# Fitting an antibody to an archaeal thioredoxin-like protein

The surface covered by this antibody had two characters. Phenylalanines, prolines and a tyrosine formed a greasy patch, and beside it ran a helix studded with glutamates. Both belonged to a thioredoxin-like fold domain-containing protein from Archaea.

Target sequence: MRVSNDVLREIEITFFFTPDCESCEEVYEFIEENLERISTEIGVKVTLKPIEVFSHLSIAEELGIVAVPSILIGKRMIIGSKEKSELIDEIKEAIKEVVESE

Starting antibody Fv: VH: QVQLVQSGAEVKKPGSSVKVSCKASGGLTEYLRIGWVRQAPGQGLEWMGVIDFSSGETDYPQRFQGRVTITADESTATAYMELRSLRSDDTAVYYCARLRNRDDGSFTLLYWGQGTLVTVSS VL: DIQMTQSPSSLSASVGDRVTITCRASDMISNALNWYQHKPGEAPKLLIYSADNLETGVPSRFSGSGSGTDFTLTINNLQPEDFATYYCQQGYNLLFSFGGGTKVEIK

Predicted structure:
């Protein structure tokens, strides 16, 4: 059994994007530069996994991806066209929901 | 956060070559394009060319065609600029920069490395 | 290759002044004109992209205008940190070219 007190829970943010999408590039970088702060505030390790939609069409269709960028945390899908401050707040809420559900 | 870190300063003799590295971190690798700009003492900024990491395609201005080679290692997110047949007037600070593709189809040089001084002297 | 002609090559100004720098392209580049600030010992910094768009974090006292071949950078209410060299650069294609630069000096 691992010593769990020294290992933070890991929460993965899945980021859906397409090539040649300026807002995707901007939003990804914005989330990326805030990951450490979010991790510290919530007390979990937050990681970011990019998925390019055209290379993963079956997954995108199953999840109902209709716009990019889109962000999946647990079961919650967030459309990344929101204002950046609202986006970070919604990401934090979604992470807290995942943490609390366990 | 997007970051570009270049290799250290170099002192070279005329006729030799130099290879400067630029390691990128952060951002989406599918958008990774690295260009090179230099500035000689008392001179302006000079474009040297670009590489698109995803396709491996390069583009060089005519004045550097045949003397410069830009390459990329996708696995390390590192670009290399090699300048051959060095002359004293190649003494300059060499910058790498990461391009941002804008929605109107134009490009900007948004993120820059710290610069690498290359001195060419006997 | 598209040549960029920038003027003036230098100017002297005081804190609080309004300064104007011009850039002309040898061929039509639509609005694909970018402006950079460069201080000794630092990397260049993007100020304006696509002629009139302010990059994130750049003070609003900087503005750009123009299209086609003629472009202008304006700095209102010049501050001590604005004394630098400014470059225009065409981003229309990947054969980028820079203007010759405009050194803004304290009067």
């Amino acid at each position: 059994m691992r010593v769990s007190n020294d290992v933070l829970r890991e929460i993965e943010i899945t980021f859906f994007f397409t090539p040649d999408c300026e807002s995707c590039e901007e939003v990804y970088e914005f989330i990326e530069e805030n990951l450490e702060r979010i991790s510290t505030e919530i007390g979990v390790k937050v990681t970011l996994k990019p998925i390019e939609v055209f290379s993963h069409l079956s997954i995108a269709e199953e999840l109902g991806i209709v716009a990019v960028p889109s962000i999946l945390i647990g079961k919650r899908m967030i459309i990344g066209s929101k204002e950046k401050s609202e986006l970070i707040d919604e990401i934090k809420e979604a992470i807290k929901e995942v943490v609390e559900s366990e | 956060q997007v970051q570009l870190v270049q290799s250290g300063a170099e002192v070279k003799k005329p006729g030799s070559s130099v290879k400067v590295s630029c390691k990128a971190s952060g951002g989406l690798t599918e958008y990774l394009r690295i260009g090179w700009v230099r500035q000689a003492p008392g001179q302006g900024l000079e474009w040297m060319g670009v590489i698109d990491f995803s396709s491996g395609e390069t583009d060089y201005p005519q004045r550097f065609q045949g003397r410069v080679t830009i390459t990329a290692d996708e696995s390390t997110a590192t670009a290399y600029m090699e300048l051959r047949s060095l002359r004293s007037d190649d003494t300059a600070v060499y910058y790498c920069a990461r391009l941002r593709n804008r929605d109107d189809g134009s490009f900007t040089l948004l993120y820059w490395g710290q610069g690498t001084l290359v001195t060419v002297s006997s | 290759d598209i040549q960029m002609t920038q003027s003036p090559s230098s100017l002297s100004a005081s804190v609080g002044d309004r300064v104007t720098i011009t850039c002309r392209a040898s061929d039509m580049i639509s609005n694909a004109l970018n402006w950079y600030q460069h201080k000794p010992g630092e990397a260049p910094k993007l100020l304006i992209y696509s002629a009139d768009n302010l990059e994130t974090g750049v003070p609003s006292r900087f503005s750009g205008s123009g299209s086609g071949t003629d472009f202008t950078l304006t700095i209102n209410n010049l501050q001590p940190e604005d004394f630098a060299t400014y470059y225009c650069q065409q981003g229309y294609n990947l054969l980028f070219s820079f203007g010759g630069g405009t050194k803004v000096e304290i009067k």

All structures and outcomes here were predicted by computation, and none was verified by measurement. Antibody residues carry H: or L: for the heavy or light chain and are numbered sequentially along each. Residues without a prefix are the target's.

At the start, H:L28, H:E30 and H:Y31 of CDR-H1 lay on the greasy patch, while H:G27 made a backbone hydrogen bond to E32. In CDR-H3, H:R98, H:R100 and H:R102 formed salt bridges with the target's glutamates. Each variant was built on, and compared with, the baseline, meaning the best design so far.

## 1. H:E30Y and H:Y31F

These edits left predicted affinity about the same, so the baseline stayed. H:Y30 kept the glutamate's contact with F17 and also reached P19 and E52. H:F31 still packed against F17, P19 and E25, but without a hydroxyl it lost the hydrogen bonds to the backbone of T18 and C21. The H:R102 salt bridge to E22 also went, and gains and losses may have cancelled.

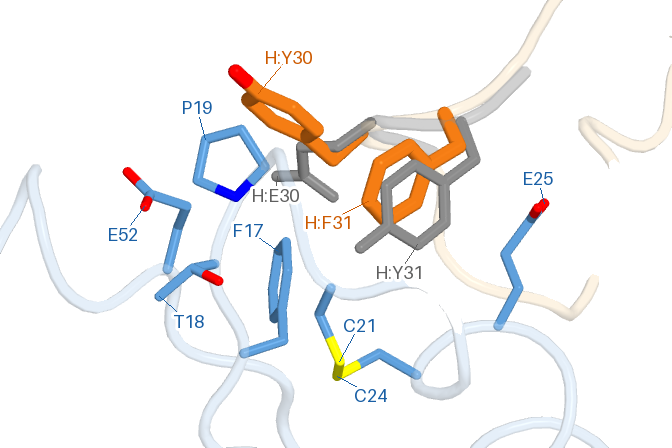
H:E30Y and H:Y31F near F17, T18, P19 and E52, with old side chains gray, new ones orange and target residues blue. Dashes in these pictures mark polar contacts in a single prediction; the discussion ignores those that don't recur across predictions.

## 2. H:R98G and H:R102W

Compared with the baseline, this pair was predicted to reduce affinity sharply and was dropped. H:R98 had paired with E25 and H:R102 with E22, and the variant could not be placed reliably on the target. Removing positive charges that faced an acidic surface was a likely cause.

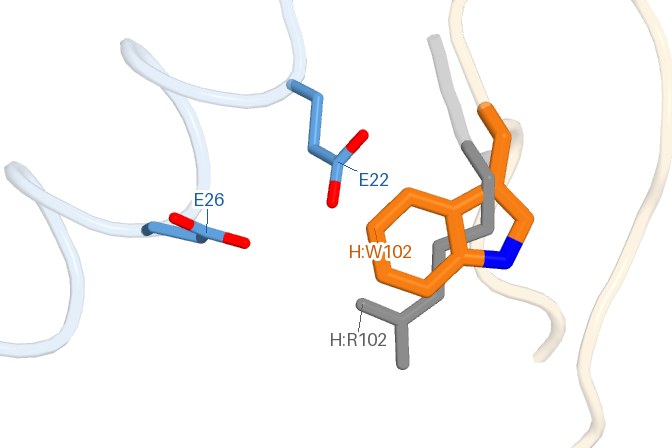
H:R102W near E22 and E26, with the variant laid onto the earlier design's pose.

## 3. H:G27F, H:Y31N and L:Y49W

Modelled affinity decreased following these edits, and none was kept. H:F27 leaned on E29, but the glycine's hydrogen bond to E32 was gone. H:N31 touched P19 and hydrogen-bonded to E25 and the D20 backbone, yet no longer reached F17. The new polar contacts apparently did not repay those losses. Light-chain position 49 made no lasting contact before or after.

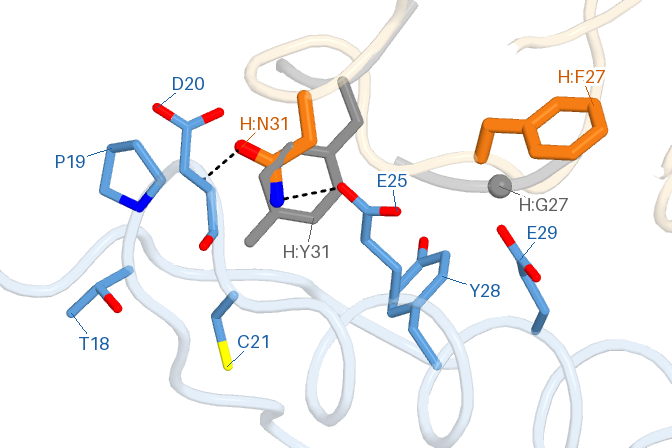
H:Y31N and H:G27F near P19, D20, E25 and E29.

## 4. H:L99R, H:R102N and L:Y49Q

This form was predicted to grip the target about as tightly, leaving the baseline in place. H:N102 gave up the E22 salt bridge, H:R99 only grazed E25 as the leucine had, and L:Q49 stayed off the interface. Elsewhere, H:R33 paired with E25 and H:R98 with E29. The E22 bridge therefore looked replaceable.

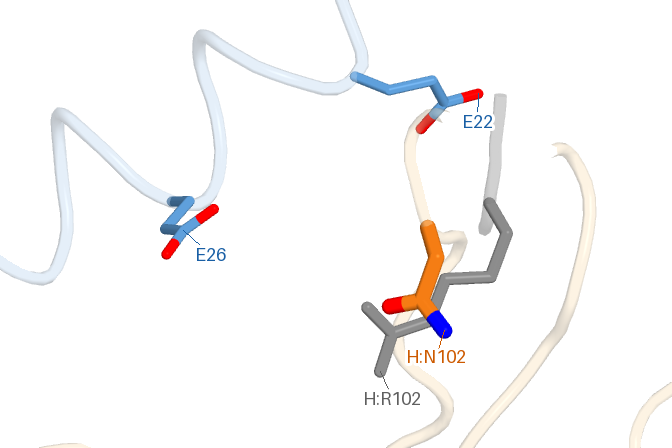
H:R102N near E22 and E26.

## 5. H:G27S, H:Y111F and L:Y49F

These edits severely compromised predicted affinity and were discarded. No dependable binding pose emerged. H:G27 had bonded to E32, and H:Y111 had made a hydrogen bond to E29 that a phenylalanine side chain cannot supply. Either change could have mattered, whereas L:Y49 had no stable contact to lose.

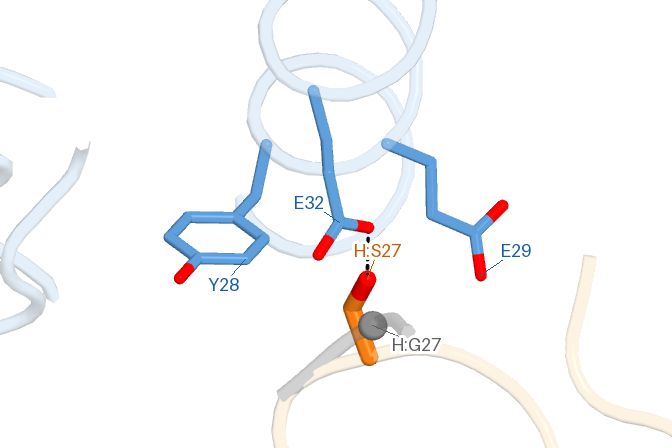
H:G27S near Y28, E29 and E32.

## 6. H:G27D, H:L28M and H:N101L

This trio was predicted to reduce affinity greatly, and the baseline stood. H:L28 had nestled against F17, Y28 and P50, while H:N101 had only brushed D20, E22 and E25. The variant's placement was too uncertain to read new contacts, but an aspartate replacing the glycine beside E32 could plausibly have been repelled.

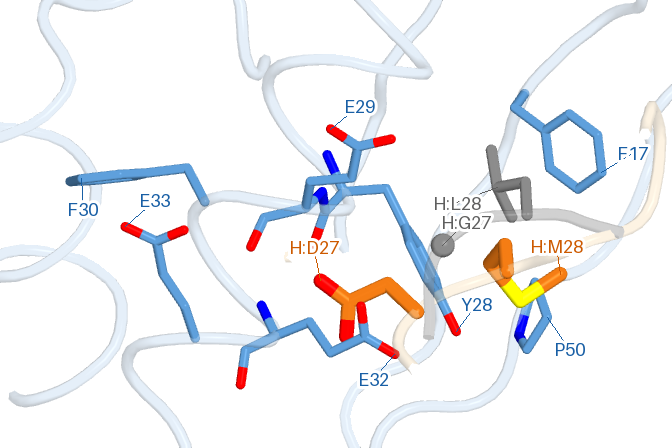
H:L28M and H:G27D near F17, Y28, E32 and P50, with the variant laid onto the earlier design's pose.

## 7. H:G27R and H:N101S

Computed affinity fell steeply after these edits, which were set aside. Arginine might seem a natural partner for the acidic helix, yet no convincing complex formed. Since H:N101 had been peripheral, the glycine's small size or backbone freedom near E32 may have mattered more than charge.

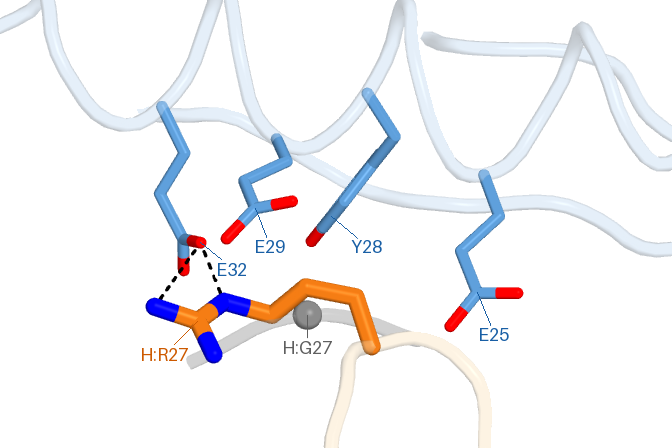
H:G27R near E25, Y28, E29 and E32.

## 8. H:L28I and H:Y31F

This form was predicted to grip the target more tightly and became the baseline. H:I28 retained the leucine's contacts with F17, Y28 and P50 and added F15. H:F31 lost the tyrosine's hydrogen bonds but kept its packing and also touched C24. The H:R102 bridge to E22 disappeared again.

Isoleucine branches closer to the backbone, which may have suited the patch. H:Y31F had brought no net gain in variant 1, hinting at a role for H:L28I, though neither was tested alone.

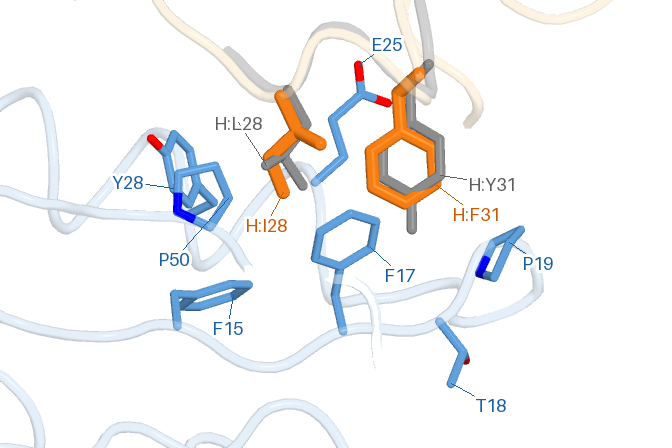
H:L28I and H:Y31F near F15, F17, P19, Y28 and P50.

## 9. H:E30F and L:D52S

These edits boosted predicted affinity, and both were carried forward. Where the glutamate had touched only F17, H:F30 covered P19 too, setting a nonpolar ring on a nonpolar surface. Light-chain position 52 had no persistent contact in either form. Each edit also removed a negative charge, so either could have eased repulsion from the acidic target.

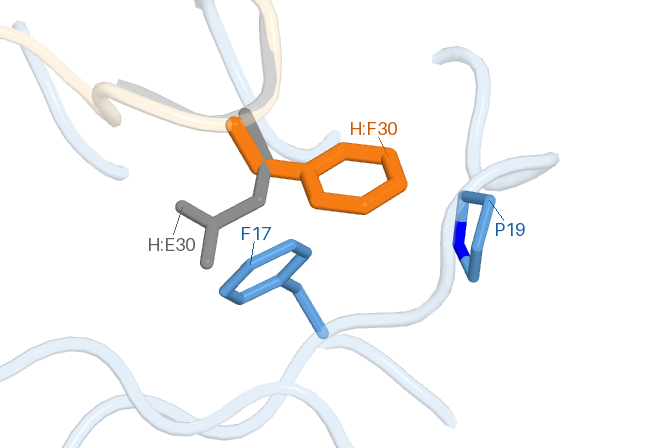
H:E30F near F17 and P19.

## 10. H:S54R, H:E57S and L:Y92L

Compared with the baseline, these edits were predicted to enhance affinity, and all were adopted. None of these positions, in CDR-H2 and CDR-L3, consistently touched the target before or after, so contacts did not explain the gain. A more positive net charge may have helped at a distance.

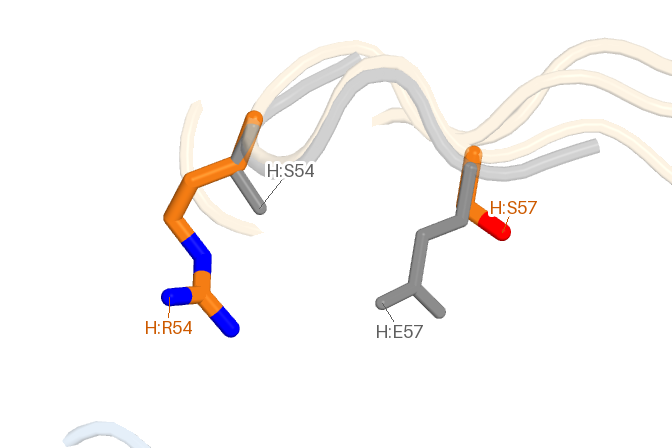
H:S54R and H:E57S, with no target residue close enough to be drawn.

## 11. H:T29K and H:D104S

Expected affinity dropped drastically following this pair, and it was rejected. Neither original residue had held on to the target, yet the variant had no reliable pose. The edits may have disturbed the shapes of CDR-H1 or CDR-H3. Making the antibody more positive was evidently no guarantee.

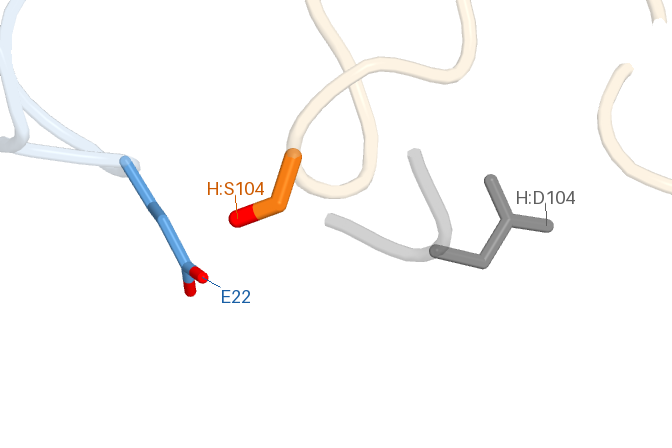
H:D104S near E22, with the variant laid onto the earlier design's pose.

## 12. H:G27L and H:F30R

This form was predicted to grip far less tightly and was not kept. In the baseline, H:F30 lay across F17, P19 and E52, and H:G27 bonded to E32. The variant's binding mode was unresolved. Crowding at the glycine and a charge on the greasy patch were both plausible causes.

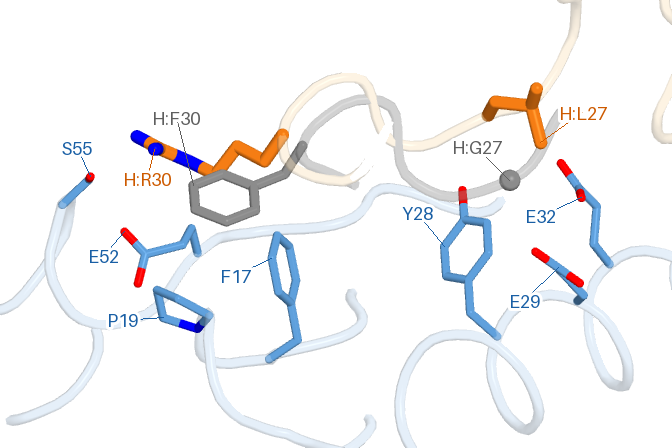
H:F30R and H:G27L near F17, P19, E32 and E52, with the variant laid onto the earlier design's pose.

## 13. L:E55D and L:L95I

These edits largely spared predicted affinity, and the baseline was unchanged. Both preserved the side chain's chemical character, and neither position engaged the target steadily in either form, which fitted the quiet result.

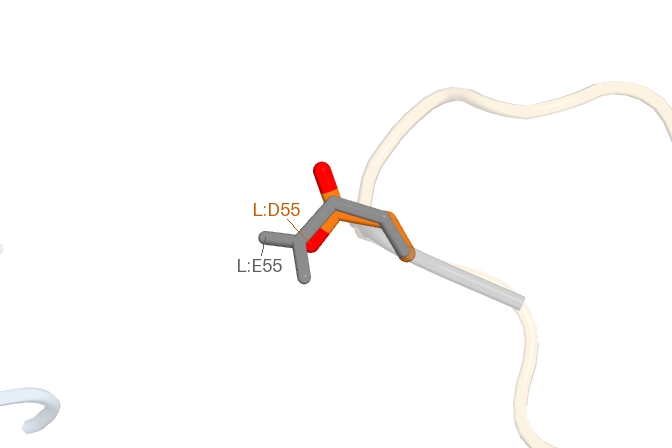
L:E55D, with no target residue close enough to be drawn.

## 14. H:I28L, H:F30Y and L:S52D

This set was predicted to reduce affinity, so the baseline held. H:L28 picked up C24 and E25 but lost F15, echoing variant 8 in reverse. H:Y30 touched F17, P19 and E52 just as phenylalanine had, and L:D52 restored a negative charge away from the interface. Losing F15 was a reasonable suspect, though the hydroxyl or the charge could have contributed.

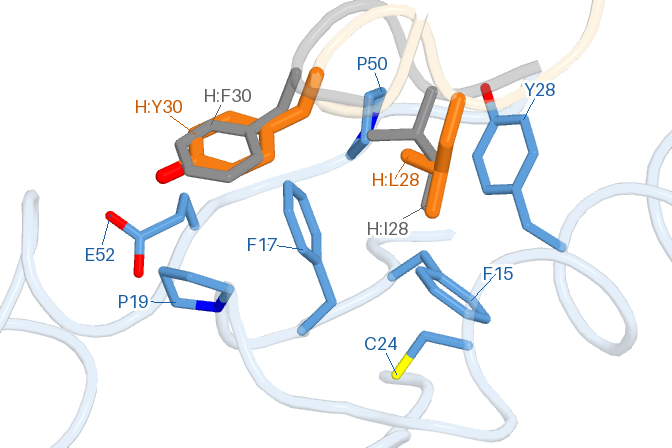
H:I28L and H:F30Y near F15, F17, P19, Y28 and E52.

## 15. H:G27V, H:R100V and H:D103Y

Modelled affinity decreased greatly after these edits, and they were dropped. No trustworthy pose remained. H:R100 had formed salt bridges with E25 and E29, which valine cannot do, and the glycine beside E32 was replaced too. Any relief from removing the negative charge of H:D103 near E22 was apparently outweighed.

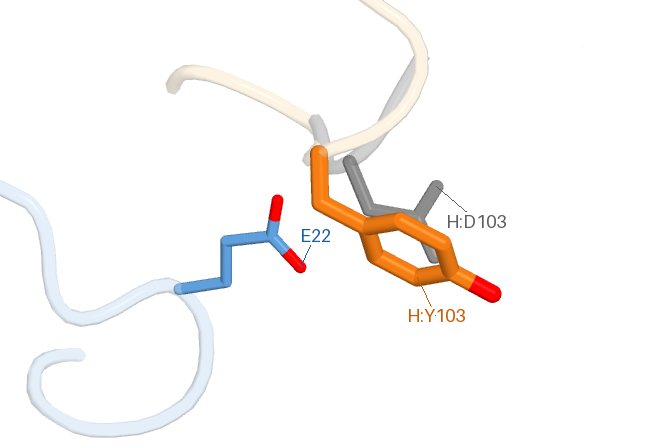
H:D103Y near E22, with the variant laid onto the earlier design's pose.

## What this target wanted

The best design was variant 10, with a confidently modelled interface and far better predicted binding than the start. It carried H:L28I, H:E30F, H:Y31F, H:S54R, H:E57S, L:D52S and L:Y92L.

Final sequence: VH: QVQLVQSGAEVKKPGSSVKVSCKASGGITFFLRIGWVRQAPGQGLEWMGVIDFRSGSTDYPQRFQGRVTITADESTATAYMELRSLRSDDTAVYYCARLRNRDDGSFTLLYWGQGTLVTVSS VL: DIQMTQSPSSLSASVGDRVTITCRASDMISNALNWYQHKPGEAPKLLIYSASNLETGVPSRFSGSGSGTDFTLTINNLQPEDFATYYCQQGLNLLFSFGGGTKVEIK

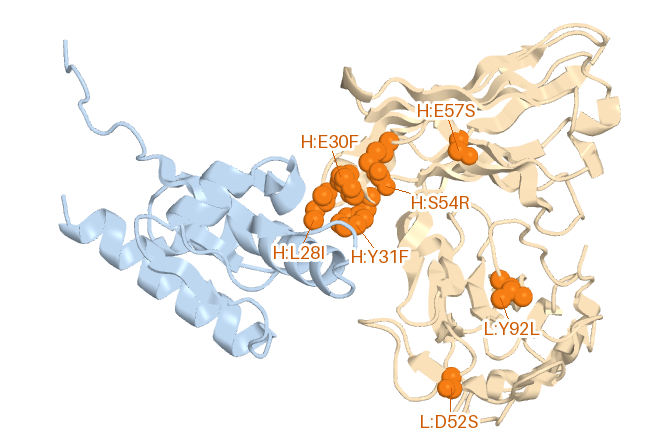
The whole final complex, with the target pale blue, the binder pale orange and the side chains that differ from the start as orange spheres.

On the greasy patch, the predictions favored a nonpolar CDR-H1: isoleucine at H:28 against F15, F17, Y28 and P50, and phenylalanines at H:30 and H:31 over F17 and P19. Along the acidic helix, they favored keeping H:R98 and H:R100 for salt bridges with E25, and H:R100 and H:Y111 as partners for E29. The salt bridge to E22 was dispensable, and shedding negative charge outside the interface may have helped.

The clearest thing to avoid was replacing H:G27. Every variant that did so fared worse, although each also carried other edits. With the same caveat, the predictions argued against removing the arginines facing E25, exchanging the CDR-H1 rings for arginine or asparagine, and assuming that loop residues such as H:T29 and H:D104 were free to change because they made no steady contact.